The starting design was a 114-residue nanobody, modelled against the XMAP215/Dis1/CLASP TOG domain-containing protein of Symbiochloris irregularis. It sat with CDR2 against a helical surface, and with CDR3 and part of the framework against the adjoining loops. All structures and binding effects here were computed, and none was measured.

Target sequence: MAERYQGGLLKAAKQLPLSEQVGHKDWEVRSQAYDGMVAACESAYGSNGAAFLEFGPLLAKTVGDDSARAVGKALDALQAYLLLTTSDQAARIAQPICEVIASGAGTLRHHISTVVHKVGIVCALFVELDQPDAVL

Starting nanobody: QVQLQESGGGLVQAGGSLRLSCAASGSIPSNSPRGWYRQAPGKQREFVAISRSKFTYYAGSVKGRFTISRDNAKNTVYLQMNSLEPEDTAVYYCNVLYGNRRYWGQGTQVTVSA

Computed backbone of the complex, before any changes:
């Protein structure tokens, strides 16, 4: 069975800016980008918030991905981000992500059976991270 | 001043187990997120495990073999490492997230011999 040269396309796509990879027409390129975001979150020490600021807006858009396999990986990347970033940066993406989930409910509905557990984890993380009693 | 004291590193044969500990100073709240990272020679420091709120999360390479836990009364986080492999050889660093900053311990060496 021919692999349709996907390996070559995926390698070429890694040279694109991250925003272009996340917006790519090919779901496998988008999925590869999400895997790369997990790796970047796991290799970053979080000492400068600038790297995580770049990822936040991209992740807010990616939870609306219309591919079941790609959206699952987008949710994995969001989970890694929320667990590893600072509370301030996690809070900055809550509103954009809630808007995408609300507006993209039909897209998630088409795939819900394959990703419902991951959506549940992300929602639970937002509840836990959004609940700190402020030190006033 | 924030201080982290790591212990439990050492030499162990492949297949063995070790338990790392990291005690935090009293100025760090016991509920602050705690994590473990590691750095092998010539490599970038990499994530191992984190305990944040009610959640734990593991790097894929250690999932199922390593367990993070904590004792809030002692302000201490643990890393139980089972089924150790030579590839687990590294300096292991404790990490605490507090005040939107990361604080690091000095590291403890783990060496896994074949």
């Amino acid at each position: 069975m021919a692999e349709r040269y996907q390996g070559g396309l995926l390698k070429a796509a890694k040279q694109l800016p991250l925003s272009e990879q996340v917006g790519h027409k090919d779901w496998e390129v988008r999925s590869q980008a999400y895997d790369g975001m997990v790796a970047a979150c796991e290799s970053a020490y979080g000492s400068n918030g600038a790297a995580f600021l770049e990822f936040g807006p991209l992740l807010a858009k990616t939870v609306g991905d219309d591919s079941a396999r790609a959206v699952g990986k987008a949710l994995d990347a969001l989970q890694a981000y929320l667990l590893l970033t600072t509370s301030d940066q996690a809070a900055r993406i809550a509103q954009p992500i809630c808007e995408v989930i609300a507006s993209g409910a039909g897209t998630l509905r088409h795939h819900i059976s394959t990703v419902v557990h991951k959506v549940g984890i992300v929602c639970a993380l937002f509840v836990e991270l959004d609940q700190p009693d402020a030190v006033l | 001043q924030v201080q982290l004291q790591e212990s439990g590193g050492g030499l162990v044969q492949a297949g063995g187990s070790l338990r790392l500990s990291c005690a935090a100073s009293g100025s760090i709240p016991s509920n602050s997120p705690r994590g473990w990272y590691r750095q092998a020679p010539g490599k970038q420091r990499e994530f191992v495990a984190i305990s944040r709120s009610k959640f734990t999360y593991y790097a894929g390479s250690v999932k199922g073999r390593f367990t993070i836990s904590r004792d809030n009364a002692k302000n201490t986080v643990y890393l139980q490492m089972n089924s150790l492999e030579p590839e687990d050889t590294a300096v292991y660093y404790c990490n605490v997230l507090y005040g939107n900053r990361r604080y690091w311990g000095q590291g403890t060496q783990v060496t896994v011999s074949a």

Residues are numbered sequentially along each chain, not by an antibody scheme. The binder's CDR2 met target helix residues A80, L83, L125 and E128, while its framework residues R45, F47 and W104 rested around target E42, Y45 and L84. Each step made two swaps in the template, the best design up to that point, and was compared with it.

The first step made L97A and N100Y in CDR3, where both original residues lay against target T86. Where these swaps were made, predicted affinity slipped. A97 only grazed target Y45, and Y100 found no lasting partner. Giving up the packing on target T86 may have been the cost, though either swap could have been responsible.

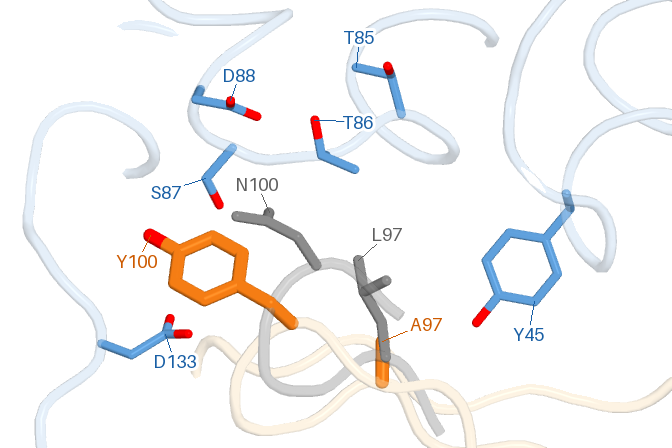
N100Y and L97A near target Y45 and T86, with old side chains in gray, new ones in orange and target residues in blue. Each close-up shows one of several predicted models, with close polar atoms joined by dashes; a bond that most other predictions lack is treated as absent in the text.

Next came Y57F and R102K. Y57, in CDR2, hydrogen-bonded to target E42 and lay on A80 and L83; R102, in CDR3, rested on target Y45 and bonded to the backbone of Y45 and L84. Predicted affinity afterwards stood far below the template's. F57 kept its packing but had no hydroxyl for target E42, and K102 no longer reached L84. Packing on target T86, E128 and L129 also lapsed. The damage was thus dispersed, and the missing hydrogen bonds need not explain its size.

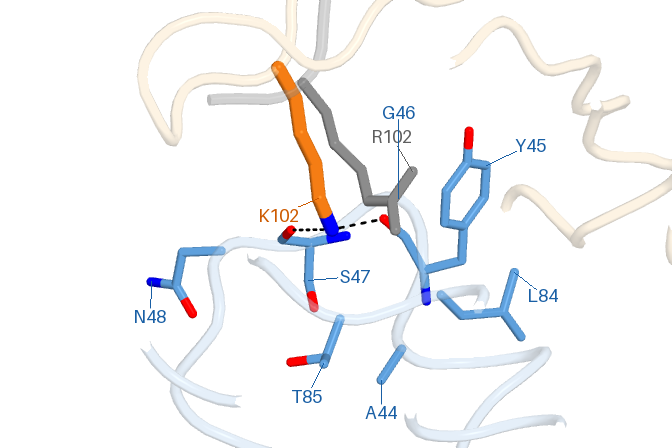
R102K beside target Y45, G46 and L84.

R52L and F55S both altered CDR2. R52 hydrogen-bonded to target S87 and the backbone of L82 and T85, while lying along L83 and L129; F55 covered target A124, L125 and E128. Carrying these swaps, the binder was predicted to attach far less firmly. It could not be placed reliably on the target. Leucine cannot supply arginine's hydrogen bonds, and serine offers little nonpolar surface, so two supports had probably gone at once.

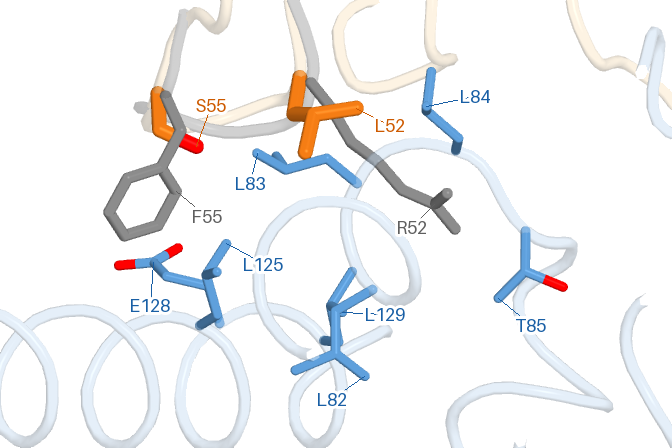
R52L and F55S laid onto the earlier design's pose, near target L83, T85, L125 and E128.

R52L was then paired with R102F, replacing the arginines that bonded to the target backbone at L82 and T85, and at Y45 and L84. The computed effect on binding was strongly detrimental. Again no dependable pose emerged. Since binder F55 was intact this time, suspicion fell on the shared R52L, although the phenylalanine may have added to the loss.

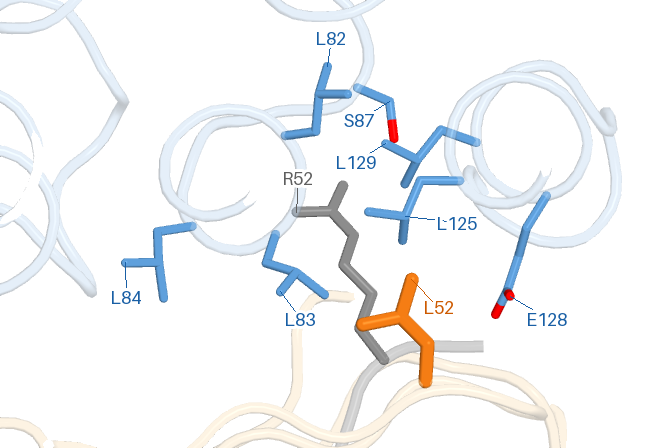
R52L among target L82, L83, S87 and L129.

The following step combined F55G, removing the ring from target A124, L125 and E128, with N100R, at the contact with target T86. Where this pair was introduced, modelled affinity fell steeply. The binder's placement became uncertain even with its R52 present. Glycine both removes a side chain and loosens a loop, which could have unsettled CDR2, but the new arginine's share was unknown.

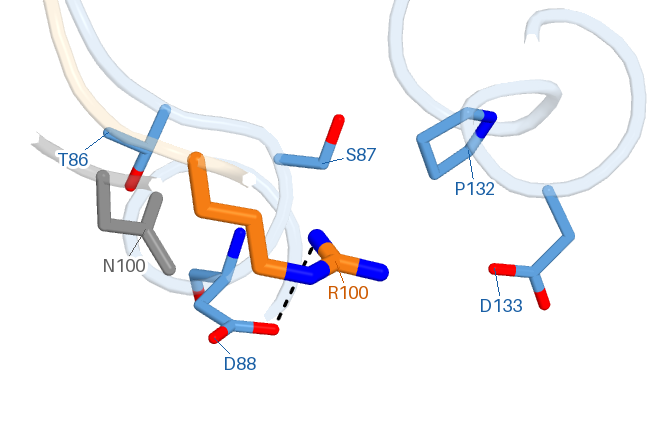
N100R near target T86, S87 and D88.

F55A and N100P revisited the same two contacts, the ring on the target helix around L125 and the asparagine on target T86. Predicted affinity stood below that of the template. A pose survived, but A55 merely brushed target L83, L125 and E128, and P100 skimmed N48. Binder W104 gained contact with target G46. A methyl group was probably too small to cover the patch left by the ring.

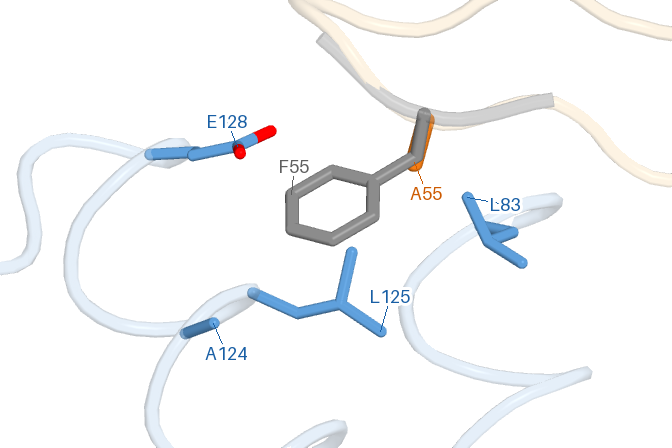
F55A facing target L83, A124, L125 and E128.

F55Y and N100Q next added a hydroxyl to the ring over target L125 and lengthened the amide beside target T86. Carrying them, the binder was expected to attach with about equal firmness. Y55 still lay against target L125 and E128, whereas Q100 left T86 and scarcely reached D88. This suggested that an aromatic ring at binder position 55 mattered more than the contact made by position 100.

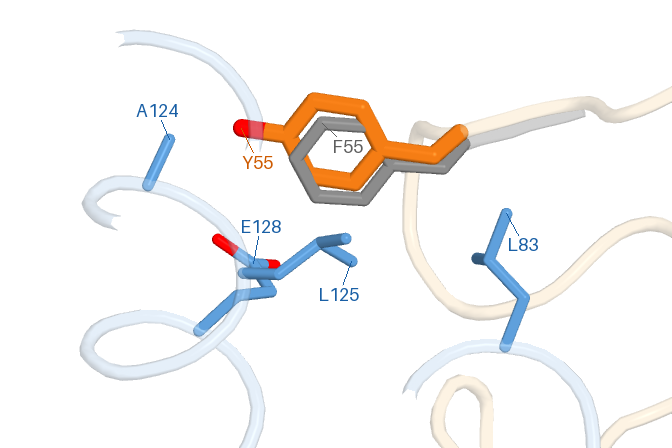
F55Y beside target A124, L125 and E128.

F55D and R102G followed, replacing the ring on target A124, L125 and E128 and the arginine bonded to target Y45 and L84. Their predicted effect on binding was detrimental. D55 made only glancing contact with target L83, as did G102 with G46, and binder L97 left target T86. A carboxylate is presumably a poor fit between leucines and the like-charged target E128, but packing was lost at both swapped positions.

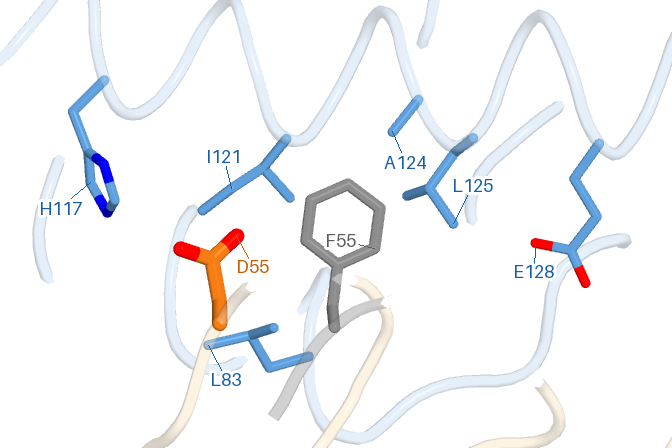
F55D near target L83, L125 and E128.

Y57W enlarged the residue that met target E42, A80 and L83, while A59E charged a CDR2 position with no regular contact. Where both were made, computed affinity was roughly preserved. W57 kept a hydrogen bond to target E42 and spread over V38, D76, Q79, A80 and L83; E59 hardly met E42. Binder F55 gained target I121 but lost E128, and binder R52 lost target L129. The broader footprint may have been offset by these shifts.

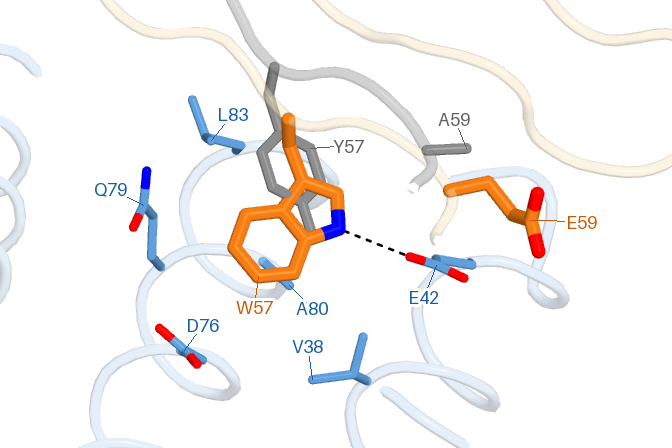
Y57W and A59E near target V38, E42, A80 and L83.

S53Q and Y57N changed the CDR2 serine resting on target E128 and the tyrosine spanning target E42, A80 and L83. Predicted affinity stood about level with the template's. Q53 added a hydrogen bond to the backbone of target E128, while N57 retained only a faint contact with L83. Either the new bond compensated, or the tyrosine had been contributing less than its contacts implied.

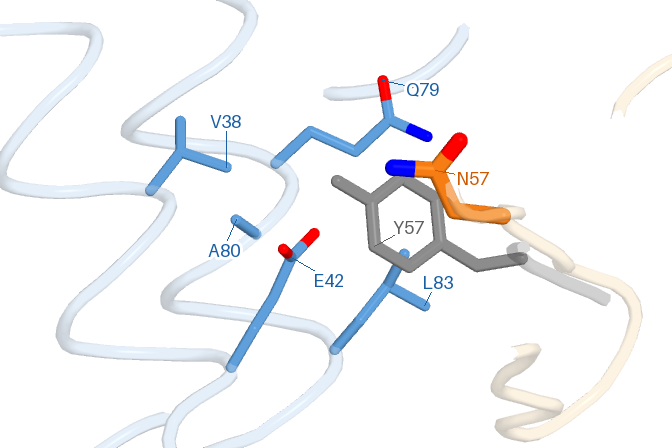
Y57N near target E42, A80 and L83.

R52I and S53T put branched side chains in place of the arginine bonded to target L82, T85 and S87 and the serine on target E128. With these, the binder was predicted to attach much less firmly. No trustworthy pose was found. As with leucine, a nonpolar residue at binder position 52 seemed unable to replace the arginine's polar network, though the threonine was not tested separately.

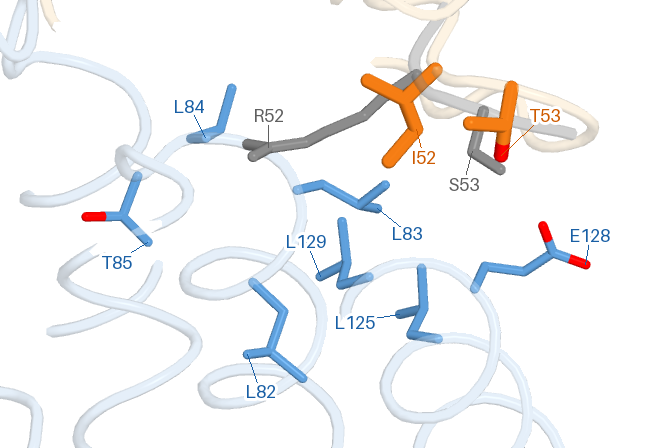
R52I and S53T laid onto the earlier design's pose, near target L82, T85 and E128.

Y57L was then combined with Y98I. The first tyrosine touched target E42, A80 and L83; the second, in CDR3, had no consistent partner. The predicted effect on binding was favorable, and this variant became the template. L57 lay only on target A80, and I98 remained out of contact. Binder F55 extended onto target I121, while binder N100 eased off T86. A compact leucine may have let CDR2 settle better, or I98 may have acted through loop shape; the contacts did not decide it.

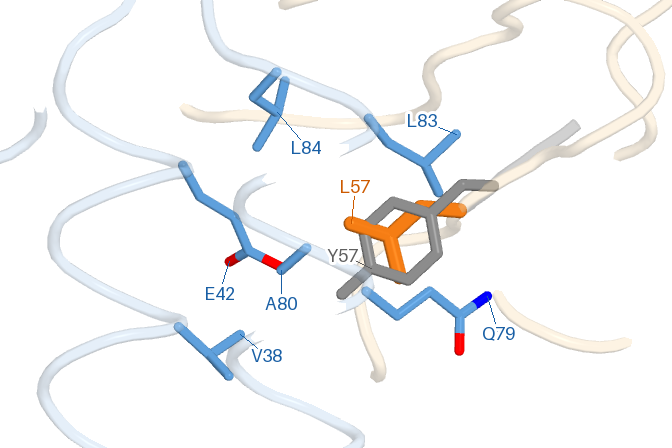
Y57L beside target E42, A80 and L83.

On this template, S30I changed a CDR1 residue without stable contacts, and F55N replaced the ring now covering target I121, A124, L125 and E128. Where they were made, predicted affinity slipped. I30 found no partner, and N55 touched only target L83 and L125. Binder P29, N31 and I50 picked up contacts with target D133, E128 and L83 respectively, but these apparently could not repay the loss of the aromatic surface.

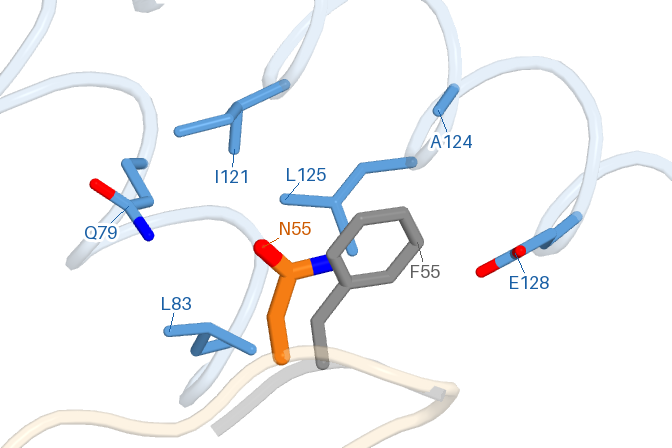
F55N near target L83, I121, A124 and L125.

P33V altered a CDR1 proline that lightly touched target L83, L84 and T85, and L57Y restored tyrosine in place of the leucine on target A80. Modelled affinity stood below the template's. Y57 regained its hydrogen bond to target E42 and its packing on L83, while V33 only brushed L83. The result was consistent with a preference for leucine at binder position 57, but losing the proline's rigidity could also account for it.

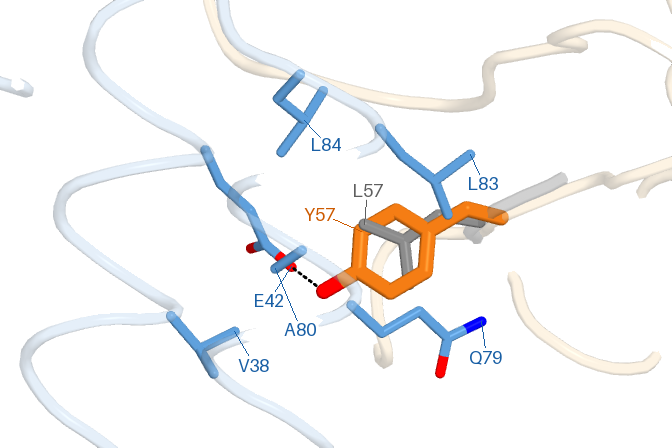
L57Y facing target E42, A80 and L83.

R52E reversed the charge of the residue bonded to target L82, T85 and S87, and G99A added a methyl where CDR3 grazed target T86. Carrying both, the binder was expected to attach far less firmly. Its position on the target was left unresolved. Backbone carbonyls at a helix end favor a positive hydrogen-bond donor, so glutamate, like the nonpolar replacements, probably lacked what this site required.

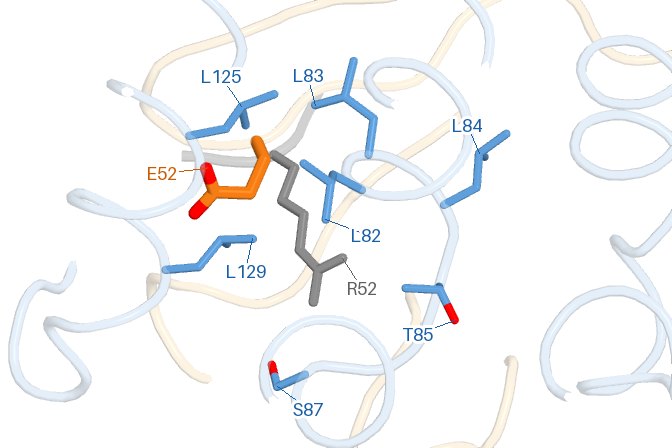
R52E laid onto the earlier design's pose, near target L82, T85 and S87.

K54R changed a CDR2 lysine that formed a salt bridge with target E128. R102V accompanied it, shortening the arginine that lay on target Y45 and G46 and bonded to the backbone of Y45 and L84. The computed effect on binding was favorable, and both swaps entered the template. R54 kept the salt bridge, and V102 kept the packing without the hydrogen bonds. Binder R45 left target Y45, but binder I50 now packed on it and binder N95 hydrogen-bonded to it, while binder Y37 bonded to the backbone of target E42. Valine may have allowed a closer fit around the target's tyrosine, though R54 could equally have contributed.

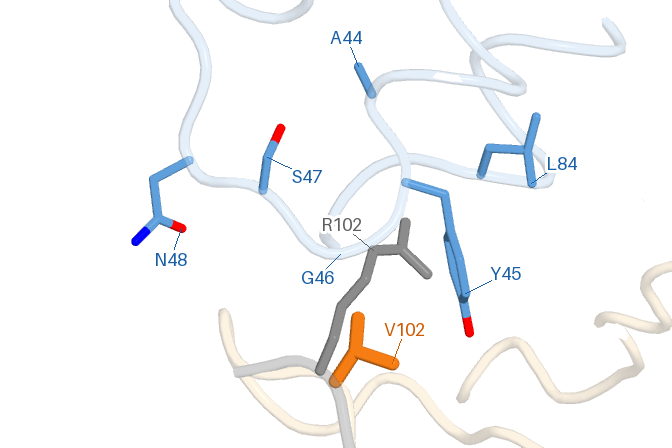
R102V beside target Y45, G46 and L84.

S53G and N100S trimmed a serine now hydrogen-bonded to target E128 and an asparagine only just touching target T86. Where these swaps were made, predicted affinity was about preserved, and the template was kept. G53 stayed faintly in touch with target E128, as did S100 with N48 and T86. The serine's bond appeared dispensable, perhaps because binder R54 also engaged that glutamate.

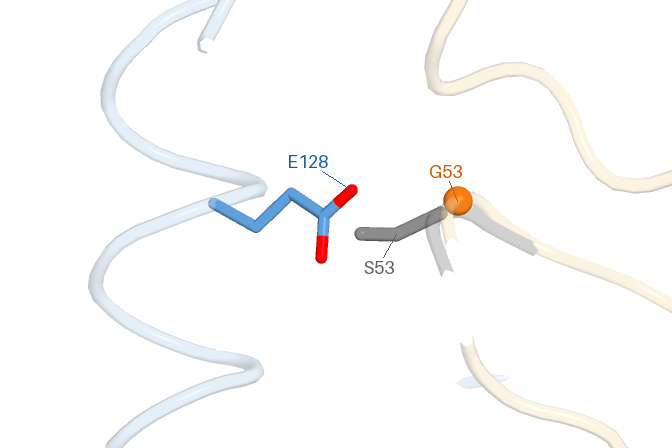
S53G beside target E128.

The best design overall therefore carried K54R, Y57L, Y98I and R102V, and was predicted to bind far more strongly than the start, with a confidently modelled interface.

Final nanobody: QVQLQESGGGLVQAGGSLRLSCAASGSIPSNSPRGWYRQAPGKQREFVAISRSRFTLYAGSVKGRFTISRDNAKNTVYLQMNSLEPEDTAVYYCNVLIGNRVYWGQGTQVTVSA

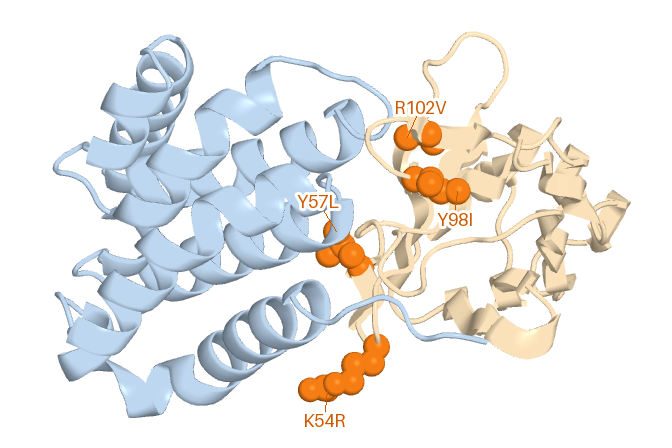
The final complex, with the target in pale blue, the binder in pale orange and side chains that differ from the start as orange spheres.

The predictions favored a binder with arginine at position 52, bonding to target L82, T85 and S87, and phenylalanine or tyrosine at 55, covering the helix around target L125. Every variant that replaced the arginine, or put a small or polar nonaromatic residue at 55, lost predicted affinity, so these are the swaps to avoid, although each came with a second change. The best design also kept a positive side chain at binder position 54 for target E128, and surrounded target Y45 with binder P33, Y37, I50, N95, L97, V102 and W104. Compact nonpolar residues at binder positions 57 and 102 were favored in the pairings tried, whereas 53 and 100 tolerated some change. Extra contacts or hydrogen bonds around the edges were no reliable guide to predicted affinity.